The target is a pentapeptide repeat-containing protein from Caulobacteraceae, possibly a single domain of it: MSGNAAPSAARRRIDQQELDAICARHDRLWQAKPGGARAVFAWLDLSGLSLVGRNLADADFAAANLIGADLSGAKLDNATFFGADMQDVLLVEAKQRNDT

The starting binder is a nanobody of 120 residues: QVQLVESGGGLVQAGGSLRLSCAASGSISNLNSMGWYRQAPGKQREVVATSHNNGYIYYADSVKGRFTISRDNDKNTVDLQMNNLKPEDTADYYCRARERLSTGRWEEYWGQGTQVTVSS

In silico complex, binder last:
């Protein structure tokens, strides 16, 4: 059994190009265009990547590694961050609304 | 330990152009991104344009097509070419940089700002 060398597959690392593709499909969903899909980043490693200005409303960041990610200007209404690592995340002008 | 110095602000008439420049100095190991933010009186600071060392570039919708960000990693500088300026572009413009430290922590640095005033 592995000790502190937890399997690297605990969170899958993606690059900026894959991140951009996920966001583009999410944009299509919000625009009611074909081929749209909600952004699901659960259990992904997005550390240090840029999400600046993205519409990420309803996106799923559960248990994601967001350490050092840049979310400036992002729309985050109803996005979920349960269990996410958010150290050093940049949130300048990020907008989030969680109505009750 | 990293200092950012902006230049190029000033007064310009609507339709004019300005070029902002920002230079990073000090103990720099790995600047992950540099960018420009602005704050108009009575408003929240907003992102204008950013350049990430992984190739991601962002422009706010209000400046897209008019502003161009460019970065020189050898000099650790970032410039913002602002064309077709409008009165609503009037603001203090701030340079920002992010650095990943050897500890794995991320640091952010801000310049003190340069004023851009666009008269109608």
């Amino acid at each position: 059994m592995s000790g502190n060398a937890a399997p690297s597959a605990a969170r899958r690392r993606i690059d900026q190009q894959e991140l951009d593709a996920i966001c583009a499909r999410h944009d299509r969903l919000w625009q009611a265009k074909p081929g749209g899909a909600r952004a699901v980043f659960a259990w992904l490693d997005l550390s240090g990547l840029s999400l600046v200005g993205r519409n990420l409303a309803d996106a799923d960041f559960a248990a994601a590694n967001l350490i050092g990610a840049d979310l400036s200007g992002a729309k985050l209404d109803n996005a979920t961050f349960f269990g996410a690592d958010m150290q050093d995340v940049l949130l300048v002008e990020a907008k989030q609304r969680n109505d009750t | 330990q990293v200092q950012l110095v902006e230049s190029g602000g000033g007064l310009v008439q609507a339709g004019g152009s300005l070029r902002l420049s920002c230079a990073a100095s000090g103990s720099i190991s790995n600047l992950n991104s540099m960018g420009w933010y602005r704050q108009a009186p009575g408003k929240q600071r907003e992102v204008v344009a950013t350049s990430h060392n992984n190739g991601y570039i962002y422009y706010a919708d209000s400046v897209k097509g008019r502003f161009t960000i460019s970065r020189d990693n050898d000099k650790n500088t970032v410039d913002l070419q602002m064309n077709n300026l409008k009165p609503e572009d009037t603001a203090d413009y701030y340079c920002r940089a992010r650095e990943r430290l050897s500890t794995g922590r991320w640091e952010e640095y801000w310049g003190q700002g340069t004023q851009v005033t666009v008269s109608s």

Both chains are numbered sequentially, with no antibody numbering scheme. The site lies mostly on target loops, around G48 to G53, I67 to S72 and D88 to E93, with helical Q16 and D20 at one edge. The binder's CDR2 meets the helix and the first stretch through H52, N54, Y56 and Y58. Its CDR3 meets target G48, I67, G68, D88 and L90, while its framework covers target V52, S72 and V92.

All structures and binding outcomes here are predictions from modeled complexes, not measurements. Each mutant is built on and compared with the reference, the best design so far, which at first is the starting nanobody.

The first mutant combines N54F in CDR2 with E108V in CDR3 and is predicted to bind far worse. In the reference, binder N54 packs against target Q16 and hydrogen-bonds to it, while binder E108 only grazes target L90. Phenylalanine cannot make that bond, but the mutant has no reliable modeled pose, and either substitution could be responsible.

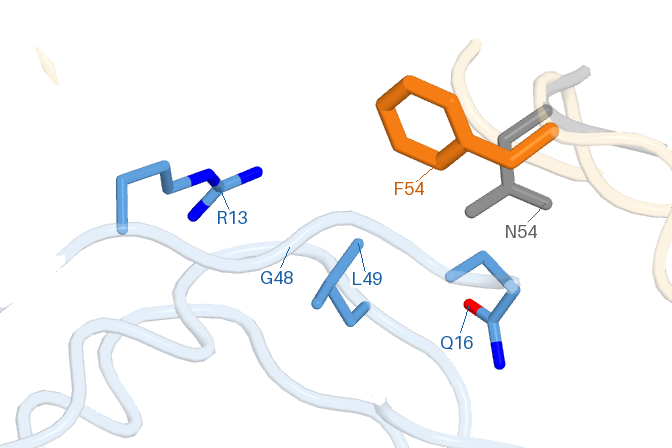
N54F near target R13, Q16, G48 and L49, with the old side chain gray, the new one orange and target residues blue. The close-ups each come from a single predicted structure, whose polar contacts are dashed; a bond that most other predictions lack is treated as absent in the text.

With I57T and R105S, computed binding drops steeply, and the nanobody cannot be placed with confidence. Binder I57 has no consistent target contact, whereas binder R105 forms a salt bridge with target D88. Serine is short and uncharged, so losing this bridge is the likelier cause.

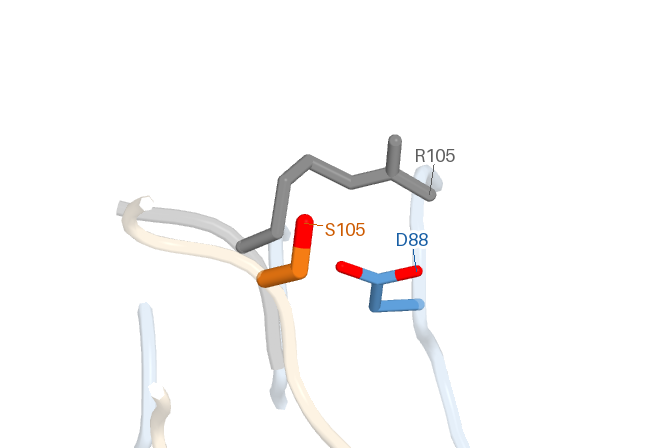
R105S beside target D88.

Pairing N54F with R98K gives a large predicted loss, again without a dependable pose. Binder R98 hydrogen-bonds to the backbone of target G68 and D88 and rests on L90. Lysine keeps the charge but lacks arginine's broad array of hydrogen-bond donors. That may matter, although N54F could account for the result by itself.

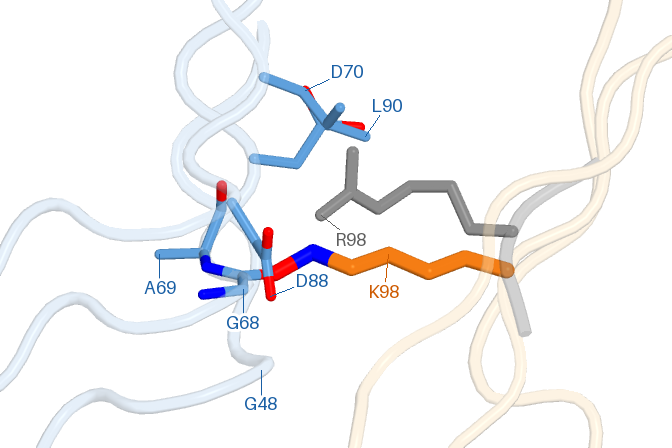
R98K among target G68, D70, D88 and L90.

For Y56F with R96Q, predicted binding is much weaker and the binding mode is uncertain. Binder Y56 lies against target Q16, D20 and S50 and hydrogen-bonds to the backbone of V52; binder R96 packs against target L90. The mutant removes a hydroxyl from one and length and charge from the other, and the two effects cannot be separated.

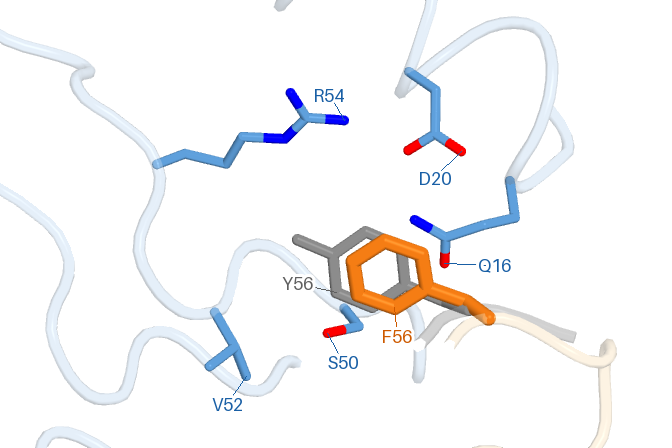
Y56F with target Q16, D20, S50, V52 and R54, the mutant laid onto the earlier design's pose.

W106Q with E108L sharply decreases predicted affinity, and no convincing complex emerges. Binder W106 spreads over target G48, I67, G68 and D88, and its backbone hydrogen-bonds to D88. Glycines leave the main chain exposed, a surface well suited to a flat ring. Losing that ring probably costs more than changing the marginal position 108.

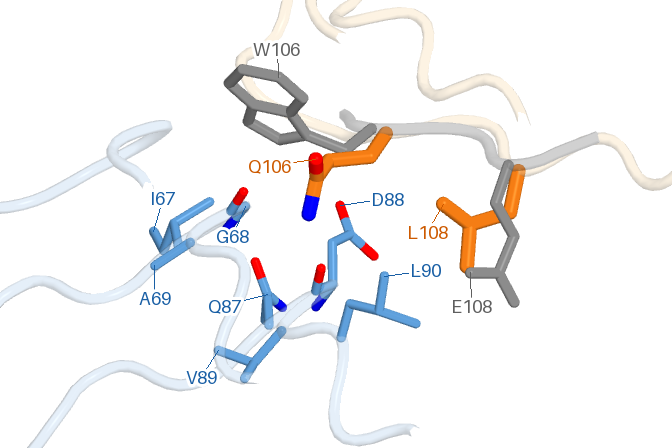
W106Q and E108L near target I67, G68, D88 and L90, the mutant laid onto the earlier design's pose.

The mutant carrying T50A and W106D is predicted to bind far worse, with its placement unresolved. Binder T50 only brushes target V52, so suspicion falls on position 106. Aspartate would both remove the ring and bring a negative charge close to target D88.

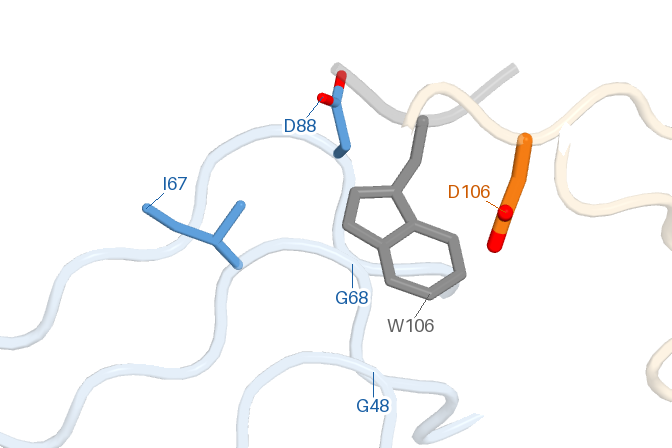
W106D beside target G48, I67, G68 and D88.

Y56G on its own produces a large predicted loss and leaves no trustworthy pose. Here the effect belongs to a single position. Glycine removes the whole side chain that covers target Q16, D20 and S50, and it may also loosen CDR2.

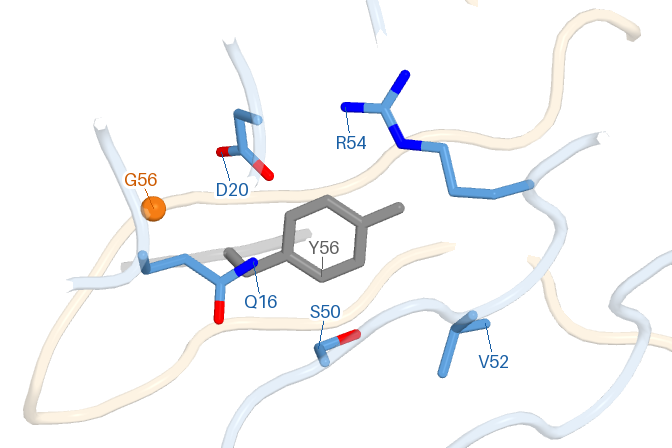
Y56G with target Q16, D20, S50, V52 and R54.

With E108N alone, computed binding goes up. Where the binder's glutamate hardly reaches target L90, the asparagine packs against it. A neutral side chain may also sit more easily beside a leucine, on a surface that includes acidic D70 and D88. This mutant becomes the reference.

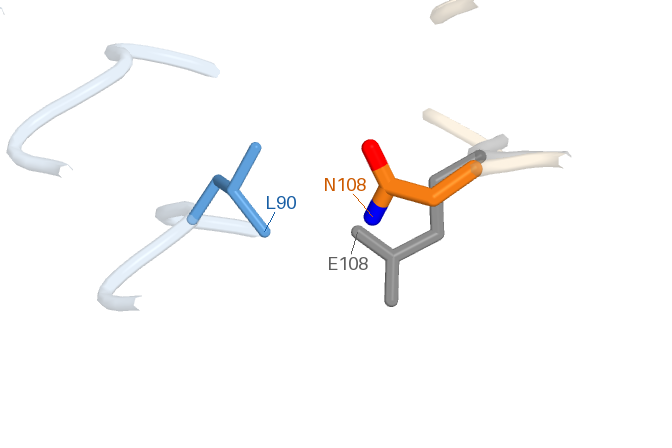
E108N next to target L90.

Adding N53I and W106Y increases predicted affinity. Binder position 53 makes no lasting contact before or after. Binder Y106 keeps the backbone hydrogen bond to target D88 and the packing on G48, G68 and D88, and it reaches I67, which the tryptophan touches in the starting design but not in the reference.

Elsewhere, binder N32 gains a hydrogen bond to the backbone of target G48, and binder R98 settles against target G68. Hydrogen bonds are lost from binder Y37 to target S72 and from binder Y56 to target V52 and R54. Tyrosine appears to suit the patch, but neither substitution can take sole credit. Both are carried forward.

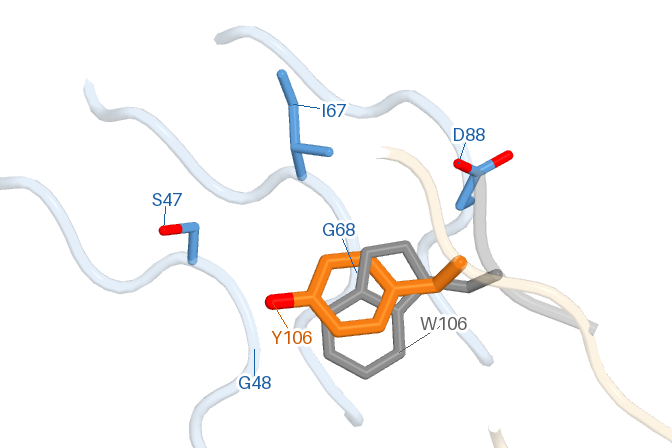
W106Y over target S47, G48, I67, G68 and D88.

Y106K makes predicted binding much weaker, and the model no longer finds a clear pose. Lysine might seem a natural partner for target D88, but a flexible chain cannot cover G48, I67 and G68 as a ring does. This single substitution suggests that flat packing matters more here than complementary charge.

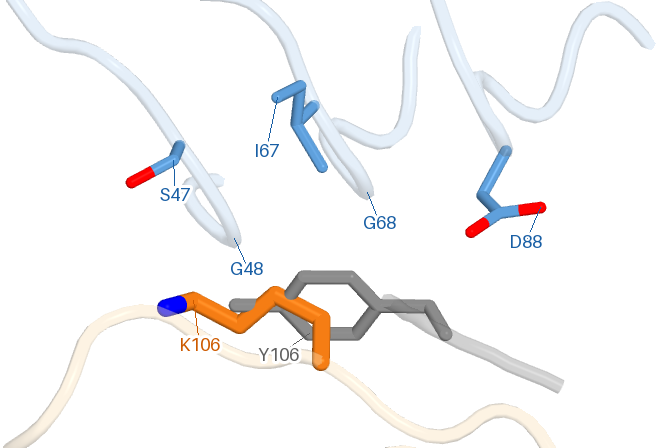
Y106K with target S47, G48, I67, G68 and D88.

N54S together with N108S gives a predicted gain. Binder S54 still packs against target Q16 but gives up the hydrogen bond, and binder S108 loses what is by now a faint contact with target L90. Binder H52 picks up target L49, while binder R98 shifts from target G68 to L90. The direct contacts do not explain the gain; perhaps smaller side chains let their neighbors settle. This mutant is the new reference.

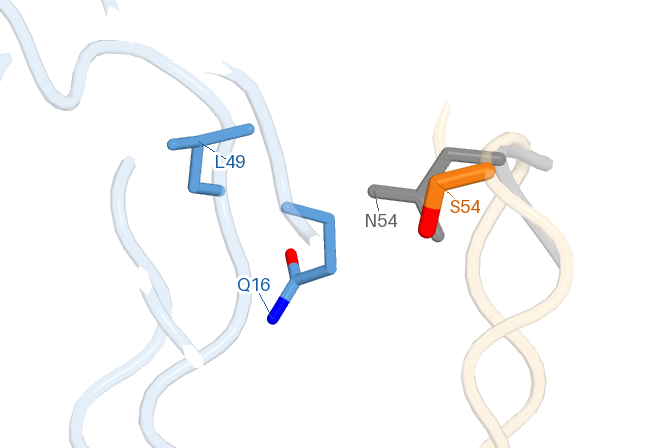
N54S near target Q16 and L49.

N32Y, in CDR1, is predicted to bind worse. The binder's asparagine hydrogen-bonds to the backbone of target G48, whereas the tyrosine merely packs there, and binder V47 also loses touch with target S72. Added bulk seems a poor exchange for a well-placed polar contact.

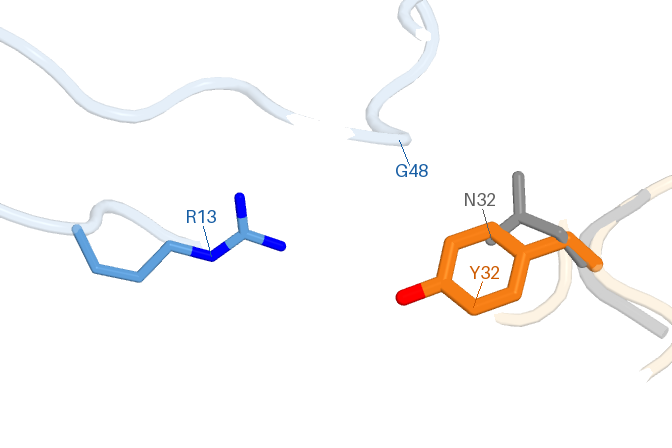
N32Y beside target R13 and G48.

Under S54K and Y56F, computed binding falls a long way. Binder K54 loses hold of target Q16. Binder F56 keeps Q16 but no longer covers target D20, S50 or R54, and binder H52 comes off target L49. The tyrosine hydroxyl may help seat the ring on this polar surface, though the long, charged lysine could equally disturb the loop.

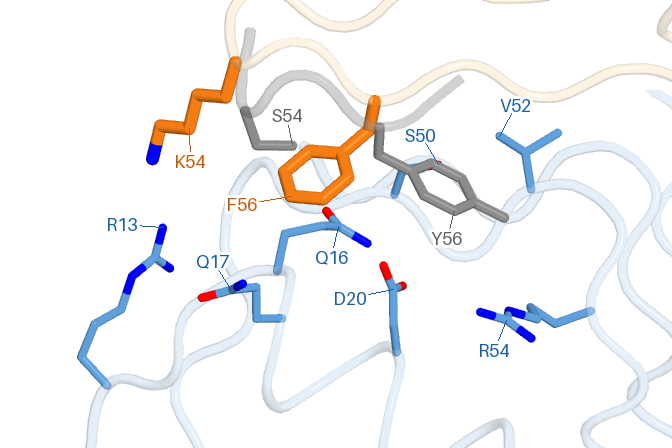
Y56F and S54K with target Q16, D20, S50 and R54.

R98T with Y106T brings a large decrease in predicted affinity. Binder T98 retains neither the hydrogen bond to the target D88 backbone nor the packing on L90. Binder T106 touches only target G68 and loses its backbone bond to D88. Framework contacts with target V92 and E93 weaken too. Both threonines are probably too short to fill the space left behind.

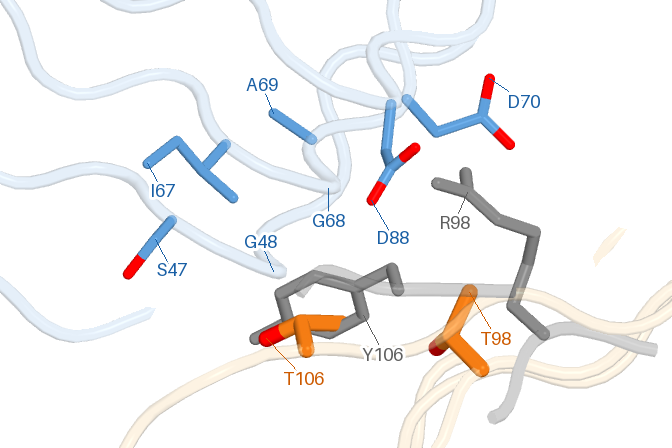
Y106T and R98T among target G48, I67, G68, D70 and D88.

Predicted binding is far weaker for H52D with T103S. Binder position 103 stays out of steady contact in both forms. Binder H52 hydrogen-bonds to the backbone of target G48 and packs against L49 and S50, while the aspartate only skims target Q16. The histidine is the probable source of the loss, since a carboxylate can neither pack like a ring nor donate a hydrogen bond to a backbone carbonyl.

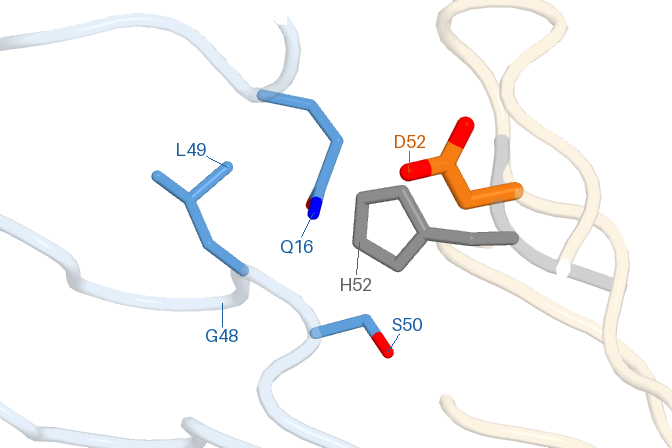
H52D near target Q16, G48, L49 and S50.

With N32S and Y106F, computed binding goes down. Binder S32 scarcely reaches target G48, and the hydrogen bond disappears. Binder F106 preserves the packing on target G48, I67 and G68 and the backbone bond to D88, but no longer packs against D88. Either change may contribute, and the retained ring may be why the loss is milder than with Y106K.

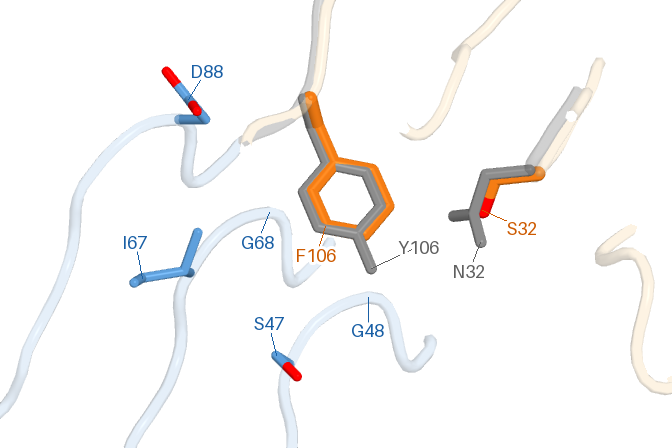
Y106F and N32S with target G48, I67, G68 and D88.

S54T plus R105Q results in a large predicted loss. Binder T54 keeps its packing on target Q16 and adds a hydrogen bond. Binder Q105, however, loses the salt bridge to target D88 and the packing on Q87, leaving only a glancing contact with D88. As with R105S, the missing charge pair is the most plausible explanation, although neither substitution is tested alone.

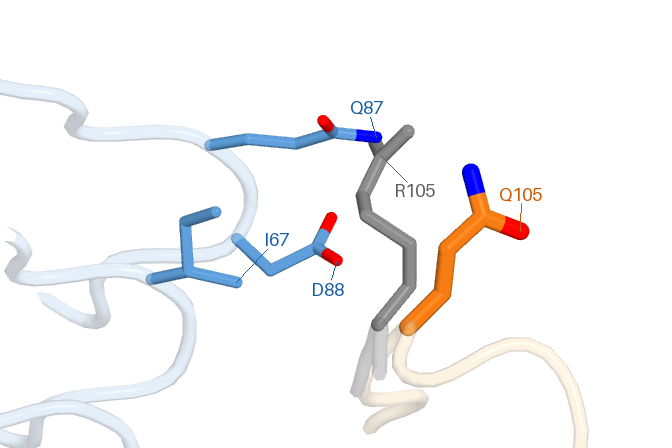
R105Q beside target I67, Q87 and D88.

R98I with L101K leaves predicted binding about the same, so the reference stays. Binder I98 still packs against target L90 without the hydrogen bond to the D88 backbone, and position 101 has no regular contact either way. The salt bridge from binder R96 to target D70 also lapses. Nonpolar contact with L90 may be much of what position 98 supplies, unless K101 compensates in some way.

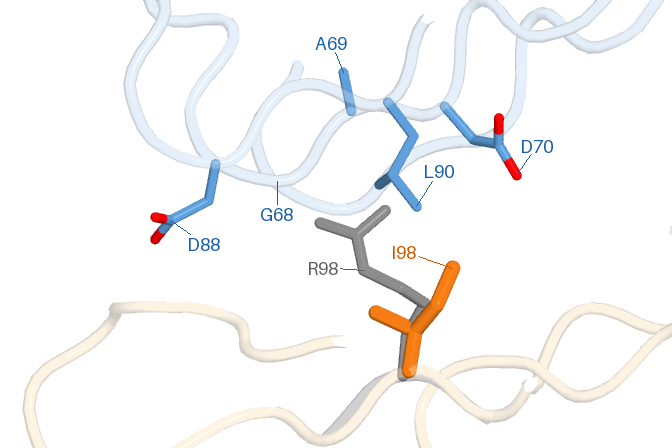
R98I with target G68, D70, D88 and L90.

The best design overall carries N53I, N54S, W106Y and E108S, the last by way of E108N. It has a confidently modeled interface and is predicted to bind far better than the start: QVQLVESGGGLVQAGGSLRLSCAASGSISNLNSMGWYRQAPGKQREVVATSHISGYIYYADSVKGRFTISRDNDKNTVDLQMNNLKPEDTADYYCRARERLSTGRYESYWGQGTQVTVSS

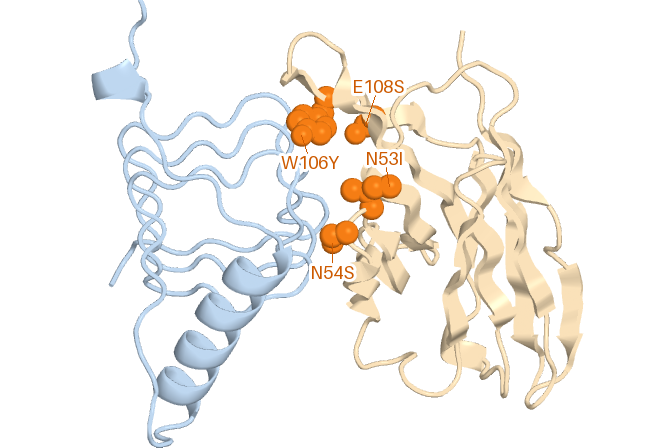
The final complex, with the target pale blue, the binder pale orange and side chains that differ from the start as orange spheres.

For this target, the predictions favor an aromatic ring at binder position 106, lying over target G48, I67 and G68, with tyrosine in the best design. Beside it they favor binder R105, paired with target D88. In CDR2 they favor Y56 across target Q16, D20, S50 and R54, and H52 against target G48 to S50. Binder N32 adds a hydrogen bond to the target G48 backbone.

Binder position 98 appears to need a side chain that packs on target L90, whether arginine or isoleucine, while small, neutral, polar residues suit binder positions 54 and 108. The remaining support comes from binder R96 at target D70, binder Y58 on target V52 and G53, and the framework around target V92, though none of these is varied alone.

The clearest things to avoid, each shown by a single substitution, are lysine at binder position 106, glycine at 56 and tyrosine at 32. With less certainty, the predictions also disfavor other nonaromatic residues at 106, a neutral residue at 105, an acid at 52, phenylalanine at 56 and large side chains at 54.